The target was a PIN domain-containing protein from Cyanophyceae, possibly represented here by a single domain.

Target sequence: MITDKVVIDSSVAIKWFIAQDYSLEANKILDAYQSQEITLIAPDLIYAEIGNIVWKIQRFQGLTNQDAEMIIDLFQQIQLKIFPADELLKDAYQFAVNYQRTVYDSLYLALSIRENCKFITADAKLYNAIYPKIQNIQLIKDWI

The starting design was a 93-residue minibinder: NKKKRKKFLLELQKFALKLIREIKESLEKGNLDIDEFIKKFIDFLFKAYDEAVEDEDDEEVKEIAKDLEVFMKIFKRMVSLLIQEFEKKKKKQ

Folding the sequences together gives this model.
């Protein structure tokens, strides 16, 4: 069975569990995953990033510890195909230097290029810094 | 009213997560009555909607309705994930 691969980052994944702008679009990506139309892939960094986002939401918006733990548990049940950051590091470092982005952001770019697939993000600053020089990146608002 | 809408969304989020925890506990005990939890969720949504739209104009009411649509999808997703995990654990036994 041939399935398209899509790289997602934490800016998209958090919208599955916390209502934000473009949560409906983010859920369409998850629907496509559940119908086996696509495979969701990401660097292992995504787990640390989700943890930090949930921690910030808890700290500044008043979630209980139980609420935060439930979100993390539900996120961990999604079967992302995970790539170790050390396998991507040299490529990510080169992108970070060339486009003056963090190595963290560049891990997602390096993965999308290596796997020849789209990187879907809700981070407009990242998108605007990279597109059209790297055309693999796409904003969540533009995903069908 | 941006502050009222933000408070409304936060209360919806907390209630949805509370119900998800209760559903998980009921699944683990083997006594899940999914219809009871759906009724609780729907009753809460209607009450929350009525309170949120009180004294609001039509444009704000449309935004509140859109917020509820988002929360319904998120809640359905959370329930689906929880049930799928429970069924996977049964198959591995």
């Amino acid at each position: 069975m041939i399935t398209d691969k899509v790289v997602i980052d934490s800016s998209v994944a958090i919208k599955w569990f916390i209502a934000q702008d473009y949560s409906l679009e983010a859920n369409k990506i998850l629907d496509a995953y559940q119908s086996q139309e696509i495979t969701l892939i990401a660097p292992d960094l995504i787990y640390a990033e989700i943890g930090n986002i949930v921690w910030k939401i808890q700290r500044f918006q008043g979630l209980t510890n139980q609420d935060a733990e439930m979100i993390i548990d539900l996120f961990q049940q999604i079967q992302l195909k995970i790539f170790p950051a050390d396998e991507l590091l040299k490529d990510a470092y080169q992108f970070a230097v060339n486009y003056q982005r963090t190595v963290y952001d560049s891990l997602y770019l390096a993965l999308s290029i290596r796997e020849n697939c789209k990187f879907i993000t809700a981070d407009a600053k990242l998108y605007n810094a990279i597109y059209p020089k790297i055309q693999n990146i796409q904003l969540i608002k533009d995903w069908i | 009213n941006k502050k009222k809408r933000k408070k409304f969304l936060l209360e919806l989020q907390k209630f949805a997560l509370k119900l998800i925890r209760e559903i998980k506990e009921s699944l683990e005990k083997g006594n899940l009555d999914i219809d009871e939890f759906i009724k609780k969720f729907i009753d809460f949504l209607f009450k929350a909607y009525d309170e949120a739209v009180e004294d609001e104009d039509d444009e704000e009411v449309k935004e509140i309705a859109k917020d509820l649509e988002v929360f319904m999808k998120i809640f359905k997703r959370m329930v689906s994930l929880l049930i799928q995990e429970f069924e996977k654990k049964k198959k591995k036994q």

The site comprised helical surfaces and adjoining loops around target residues 15–34 and 61–79, which the binder faced with its first and third helices. All structures and changes in binding came from computation, and none was measured. Each variant was built on, and compared with, the incumbent, the best design up to that point. Edits always refer to the binder.

## Variant 1: K14S/L81Y

K14, in helix 1, hydrogen-bonded to the backbone of target G62, and L81, in helix 3, packed against target F17 and I78. The K14S/L81Y variant was predicted to lose much affinity. No reliable pose emerged. Serine may have been too short to reach the backbone, or tyrosine too bulky for its hydrophobic site.

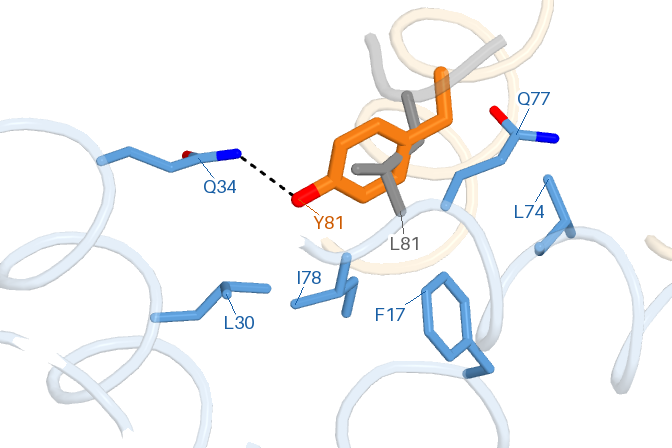
L81Y near target F17, L74 and I78, with the old side chain gray, the new one orange and target residues blue. Throughout, dashed lines are the polar contacts of just the one model drawn; a bond that most other predictions lack is treated as absent in the text.

## Variant 2: L10H/V70S/Q84H

L10 rested on target Q61, V70 lay against target A19 and L24, and Q84 grazed target Q34. Carrying these edits, the binder underperformed the incumbent in predicted binding. Its placement was uncertain, but serine plausibly removed useful nonpolar surface at position 70.

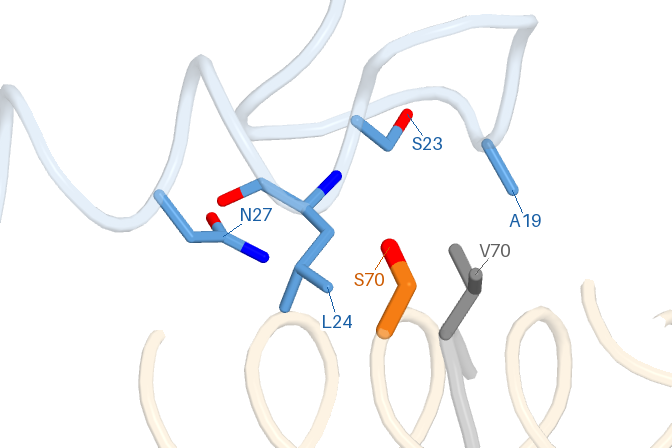
V70S near target A19, S23 and L24.

## Variant 3: K14Y/K73Y/K88T

K14 bonded to target G62, K73 packed on target L24, and K88 brushed target Q79. Modelling marked this variant as probably a worse binder. Y14 bonded to the target's Q61 backbone and contacted G62 and L63. Y73 contacted the target's L24 and N27 and bonded to D31, while T88 made no lasting contact. These contacts did not explain the loss.

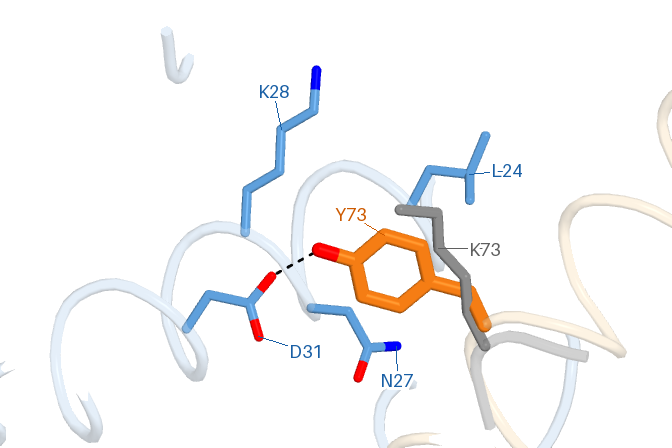
K73Y near target L24, N27 and D31.

## Variant 4: K14R/V70A/M78E

Besides K14 and V70, this variant altered M78, which packed against target F17 and L74. The computed result was much poorer binding, without a dependable pose. Glutamate probably put a costly charge against hydrophobic side chains, although the other edits may have contributed.

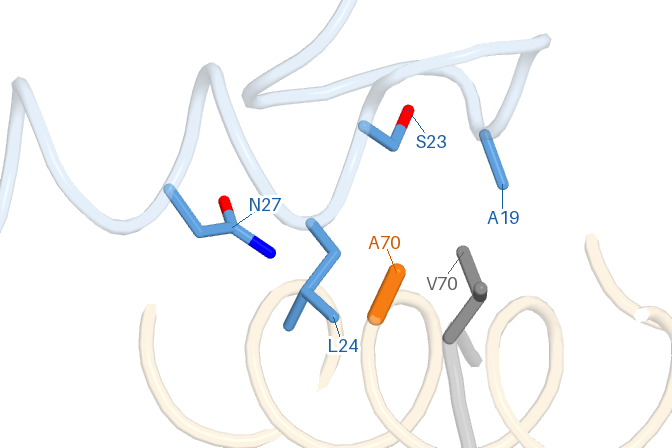
V70A near target A19, S23 and L24.

## Variant 5: L10K/Q13N

L10 contacted target Q61, while Q13 bonded to the target's F17 backbone and packed on I18. The L10K/Q13N variant was expected to lose affinity. K10 kept its partner, and N13 bonded to the backbone of target A19 instead. Binder R5 gained a salt bridge with target D21, but binder L17 and F71 lost packing on target M70 and A19, respectively, perhaps outweighing it.

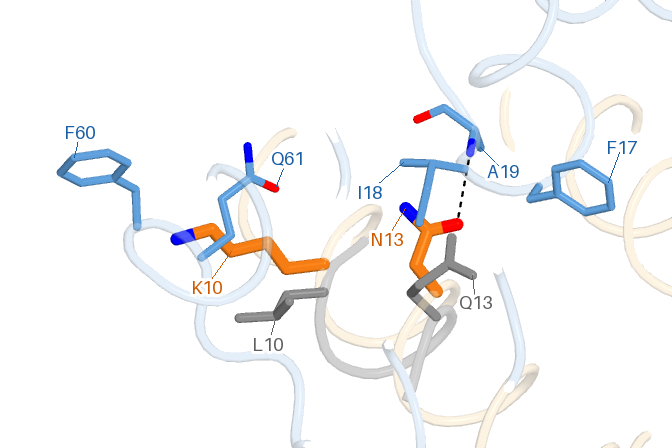
Q13N and L10K near target F17, I18, A19 and Q61.

## Variant 6: L10A/E85L

L10 lay against target Q61, and E85 against target Q77. With both replaced, the binder roughly matched the incumbent in modelled binding and was not retained. A10 made no steady contact, whereas L85 still reached target Q77. Neither the leucine contact nor the glutamate charge appeared essential.

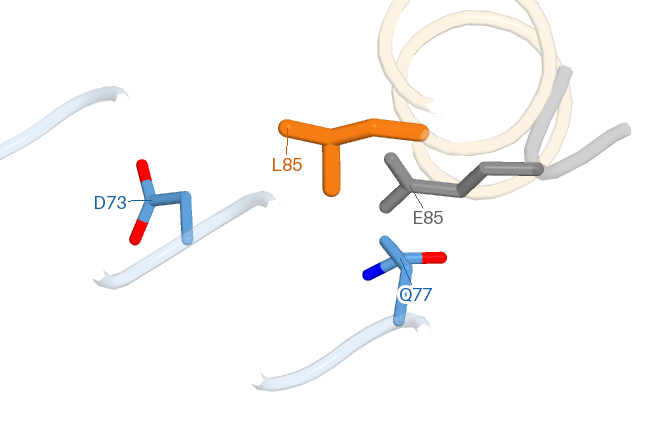
E85L near target D73 and Q77.

## Variant 7: K73R/I74T

K73 touched target L24, and I74 nestled against target W16, F17 and A19. The prediction was for a far worse binder. No pose could be trusted, but the smaller, more polar threonine probably suited this aromatic patch poorly.

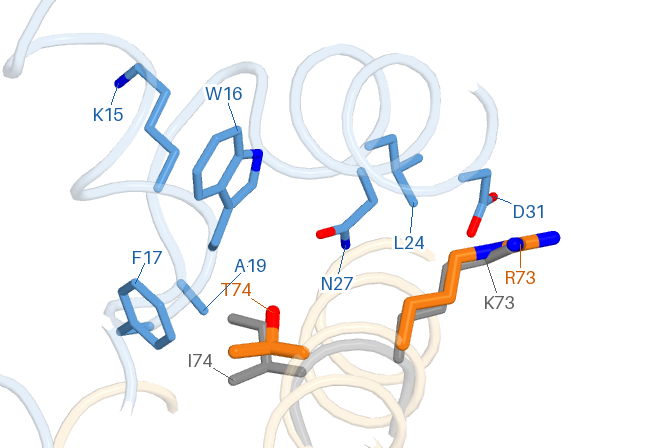
I74T and K73R near target W16, F17, A19 and L24.

## Variant 8: L17Y/K24E/E69V

L17 packed against target D67, M70 and I71. K24 grazed target M70 and D73, and E69 grazed target L24. The predicted outcome was poorer binding, with placement unresolved. Tyrosine may have crowded the leucine site, and E24 may have been repelled by target D73.

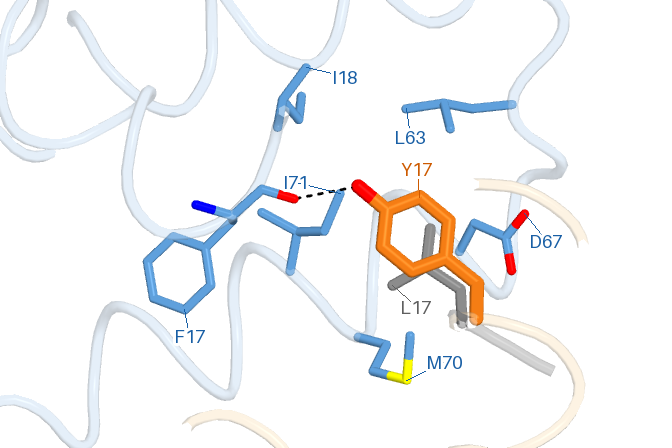
L17Y near target D67, M70 and I71.

## Variant 9: E69Q/M78Y

E69 lay at the edge of target L24, and M78 covered target F17 and L74. This variant was predicted to keep about the same affinity, leaving the incumbent in place. Q69 packed on target L24. Y78 kept both methionine contacts and bonded to the backbone of target F17, although binder F71 left target A19. Position 78 apparently had room for a ring.

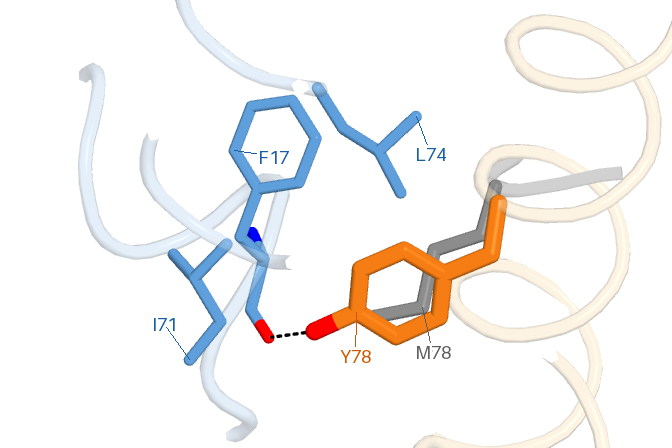
M78Y near target F17, I71 and L74.

## Variant 10: L17E/R21L

L17 and R21 both contacted target D67 and M70, with R21 forming a salt bridge to the aspartate and also touching target Q66. The edited binder fell far short of the incumbent in computed binding and had no credible pose. Removing the bridge while adding an acid beside target D67 was probably unfavorable.

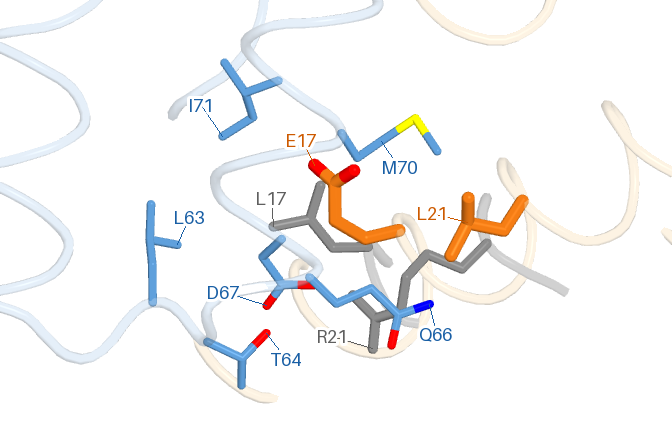
L17E and R21L near target Q66, D67, M70 and I71.

## Variant 11: I20M/K88R

I20 packed on target M70, and K88 only skimmed target Q79. The model indicated a probably weaker binder. M20 additionally reached target L74 and R88 packed on target Q79, while binder F71 lost target A19. The contacts offered no clear explanation.

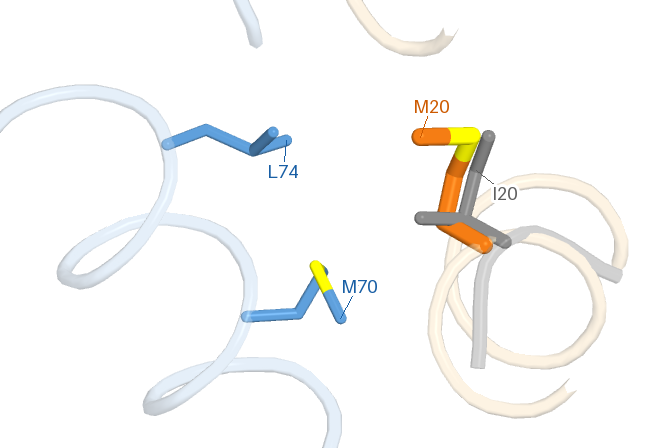
I20M near target M70 and L74.

## Variant 12: L17Y/L81V

L17 contacted target D67, M70 and I71, and L81 contacted target F17 and I78. Here the modelled effect was poorer binding. Y17 exchanged target M70 for L63 and bonded to the target's F17 backbone, which binder Q13 released. V81 added target L74 and Q77, but binder V70 left target A19. Tyrosine may have displaced useful neighboring interactions.

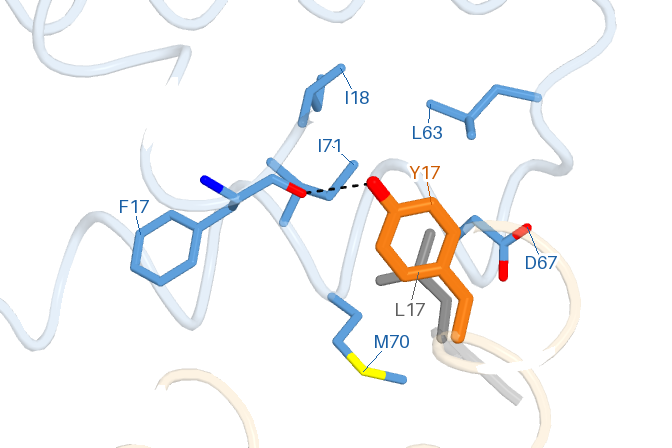
L17Y near target F17, L63, D67 and I71.

## Variant 13: L17I/E85A

L17 occupied its site by target M70 and I71, and E85 touched target Q77. The L17I/E85A variant lost predicted affinity and gave no reliable pose. Since position 85 had tolerated leucine, the altered branching at 17 was a plausible cause, though alanine could also have been too small.

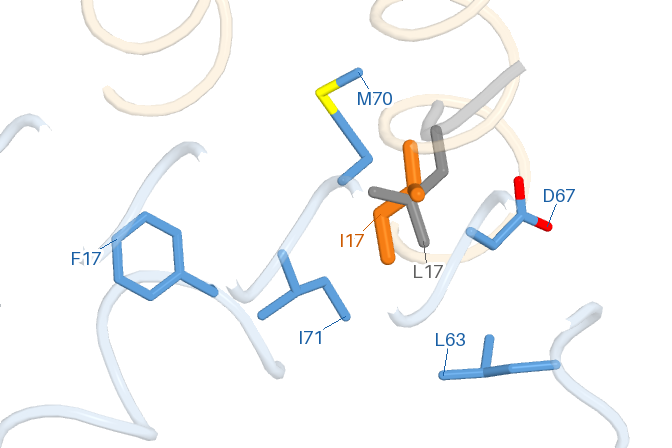
L17I near target D67, M70 and I71.

## Variant 14: I74M/R77Y

I74 packed on target W16, F17 and A19. R77 bonded to target N27 and Q34, touched target L30 and formed a salt bridge with target D31. With I74M/R77Y, the binder far outperformed the incumbent in predicted binding and replaced it. M74 kept the isoleucine's partners and added target I18, while Y77 packed on target W16, L30 and I78. Fuller hydrophobic coverage probably helped, but the two edits could not be separated.

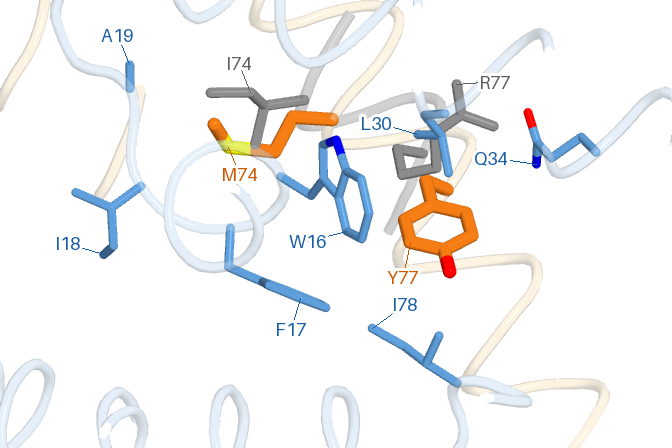
I74M and R77Y near target W16, F17, I18, A19, L30 and I78.

## Variant 15: K66E/L82F

In the new incumbent, K66 touched target L24 and L82 touched target L74. Computation pointed to a much worse binder, with no settled pose. Phenylalanine may have overfilled its space, though the charge reversal could also have mattered.

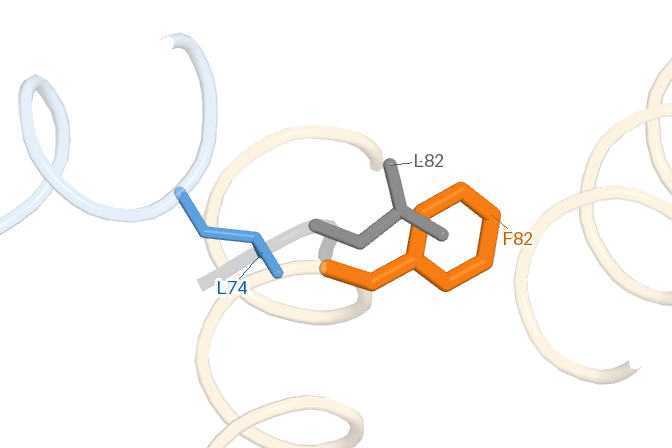
L82F beside target L74.

## Variant 16: Q13N/K73Y/Y77N

Q13 bonded to the backbones of target F17 and A19. K73 contacted target N27, L30, D31 and Q34, and Y77 covered target W16, L30 and I78. The computed result was improved binding, and this variant became the incumbent. N13 kept both bonds, Y73 packed on target L24, and N77 bonded to target N27 and D31 while touching L30. Binder K76 gained a salt bridge with target D31. Q13N and K73Y had each appeared in losing variants, so their value may have depended on the accompanying residues.

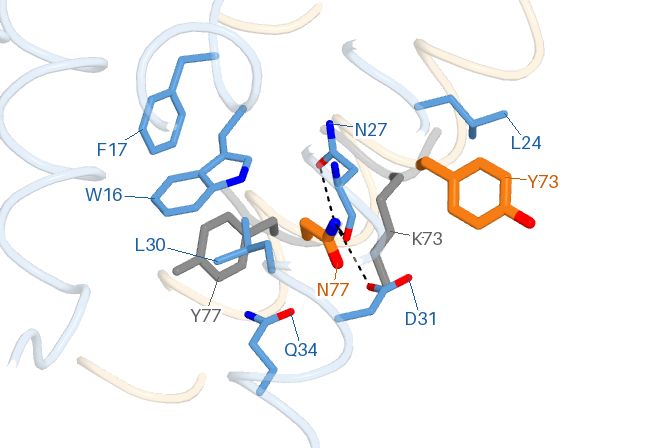
Y77N and K73Y near target L24, N27, L30 and D31.

## Variant 17: L17M/F71Y

L17 packed against target D67, M70 and I71, and F71 against target A19. This variant was predicted to lose substantial affinity. Y71 kept its contact, but M17 lost target I71, and binder N13 lost both backbone hydrogen bonds. Helix 1 may have been unseated.

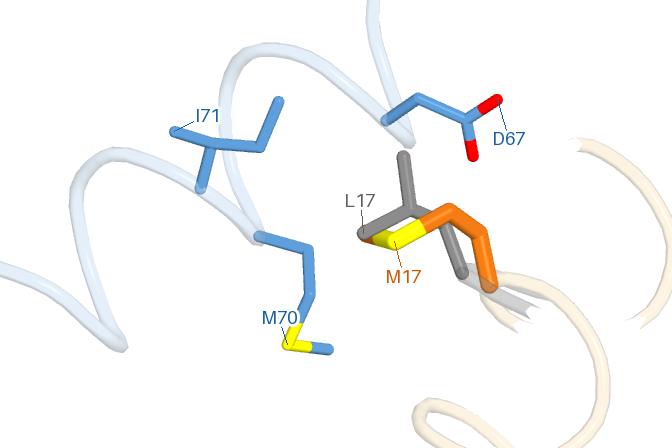
L17M near target D67, M70 and I71.

## Variant 18: R5E/L10V/I20L

R5 grazed target D21, L10 grazed target Q61 and L63, and I20 packed on target M70 and L74. The edited binder underperformed the incumbent in modelled binding. E5 made no persistent contact, and V10 touched target Q61. Both L20 and binder L82 lost target L74, so reduced packing there may have contributed, as may an acid near target D21.

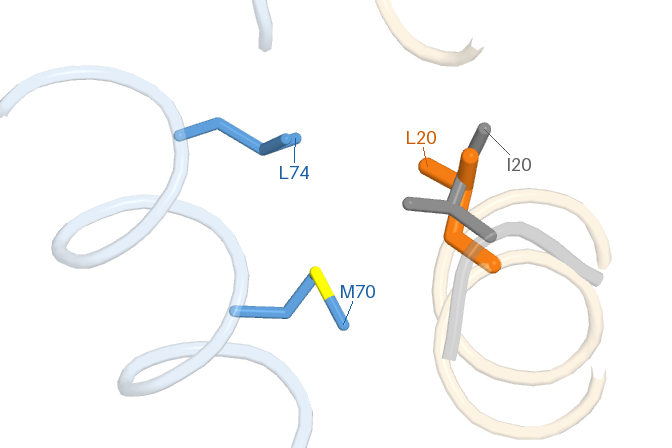
I20L near target M70 and L74.

## Variant 19: F46K/F71M

F46, in helix 2, had no steady target contact, and F71 packed on target A19. Predicted to be a better binder, this variant became the incumbent. K46 made no steady contact either, and M71 only brushed target A19. Binder L9, V70 and Y73 gained packing on target A19, L24 and N27, respectively, while binder K76 lost its salt bridge. The benefit was probably indirect, perhaps through repacking of the binder's helices.

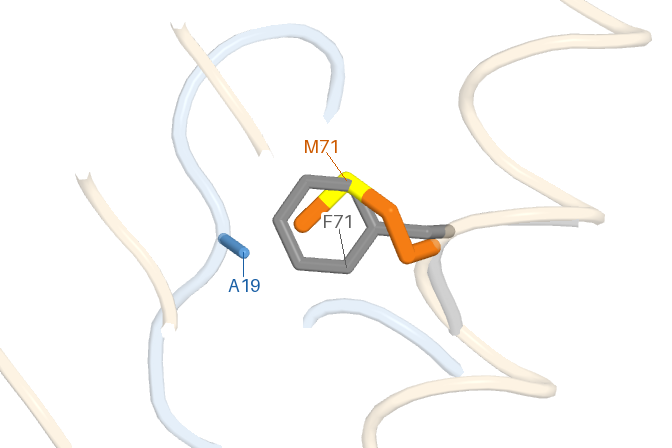
F71M beside target A19.

## Final design and target preferences

The best design overall carried Q13N/F46K/F71M/K73Y/I74M/R77N. It was predicted to bind far better than the start, through a confidently modelled interface.

Final sequence: NKKKRKKFLLELNKFALKLIREIKESLEKGNLDIDEFIKKFIDFLKKAYDEAVEDEDDEEVKEIAKDLEVMMYMFKNMVSLLIQEFEKKKKKQ

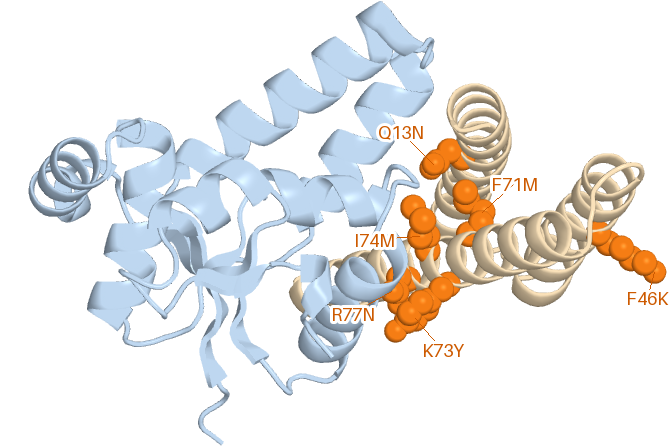
The final complex, with the target pale blue, the binder pale orange and side chains differing from the start as orange spheres.

Because edits were always combined, individual preferences remained inferences. On helix 3, the predictions favored hydrophobic coverage of target F17, I18, A19 and L74 by binder M74, M78, L81 and L82, with V70 against target S23 and L24. Tyrosine was tolerated at 78. Position 77 accommodated either an aromatic ring or an asparagine bonding to target N27.

On helix 1, the predictions favored an amide at 13 for the target's F17–A19 backbone, lysine at 14 for target G62, leucine at 17 against target I71, and isoleucine at 20 against target M70 and L74. Binder R5, R21 and K24 supplied positive charges for target D21, D67 and D73, respectively. Positions 10 and 85 appeared more permissive.

The predictions argued against acids facing those aspartates, a charge at 78, and small or polar residues at 70 and 74. Every variant that replaced binder K14, L17, I20 or L81 had lower predicted binding, and added contacts alone did not ensure a gain.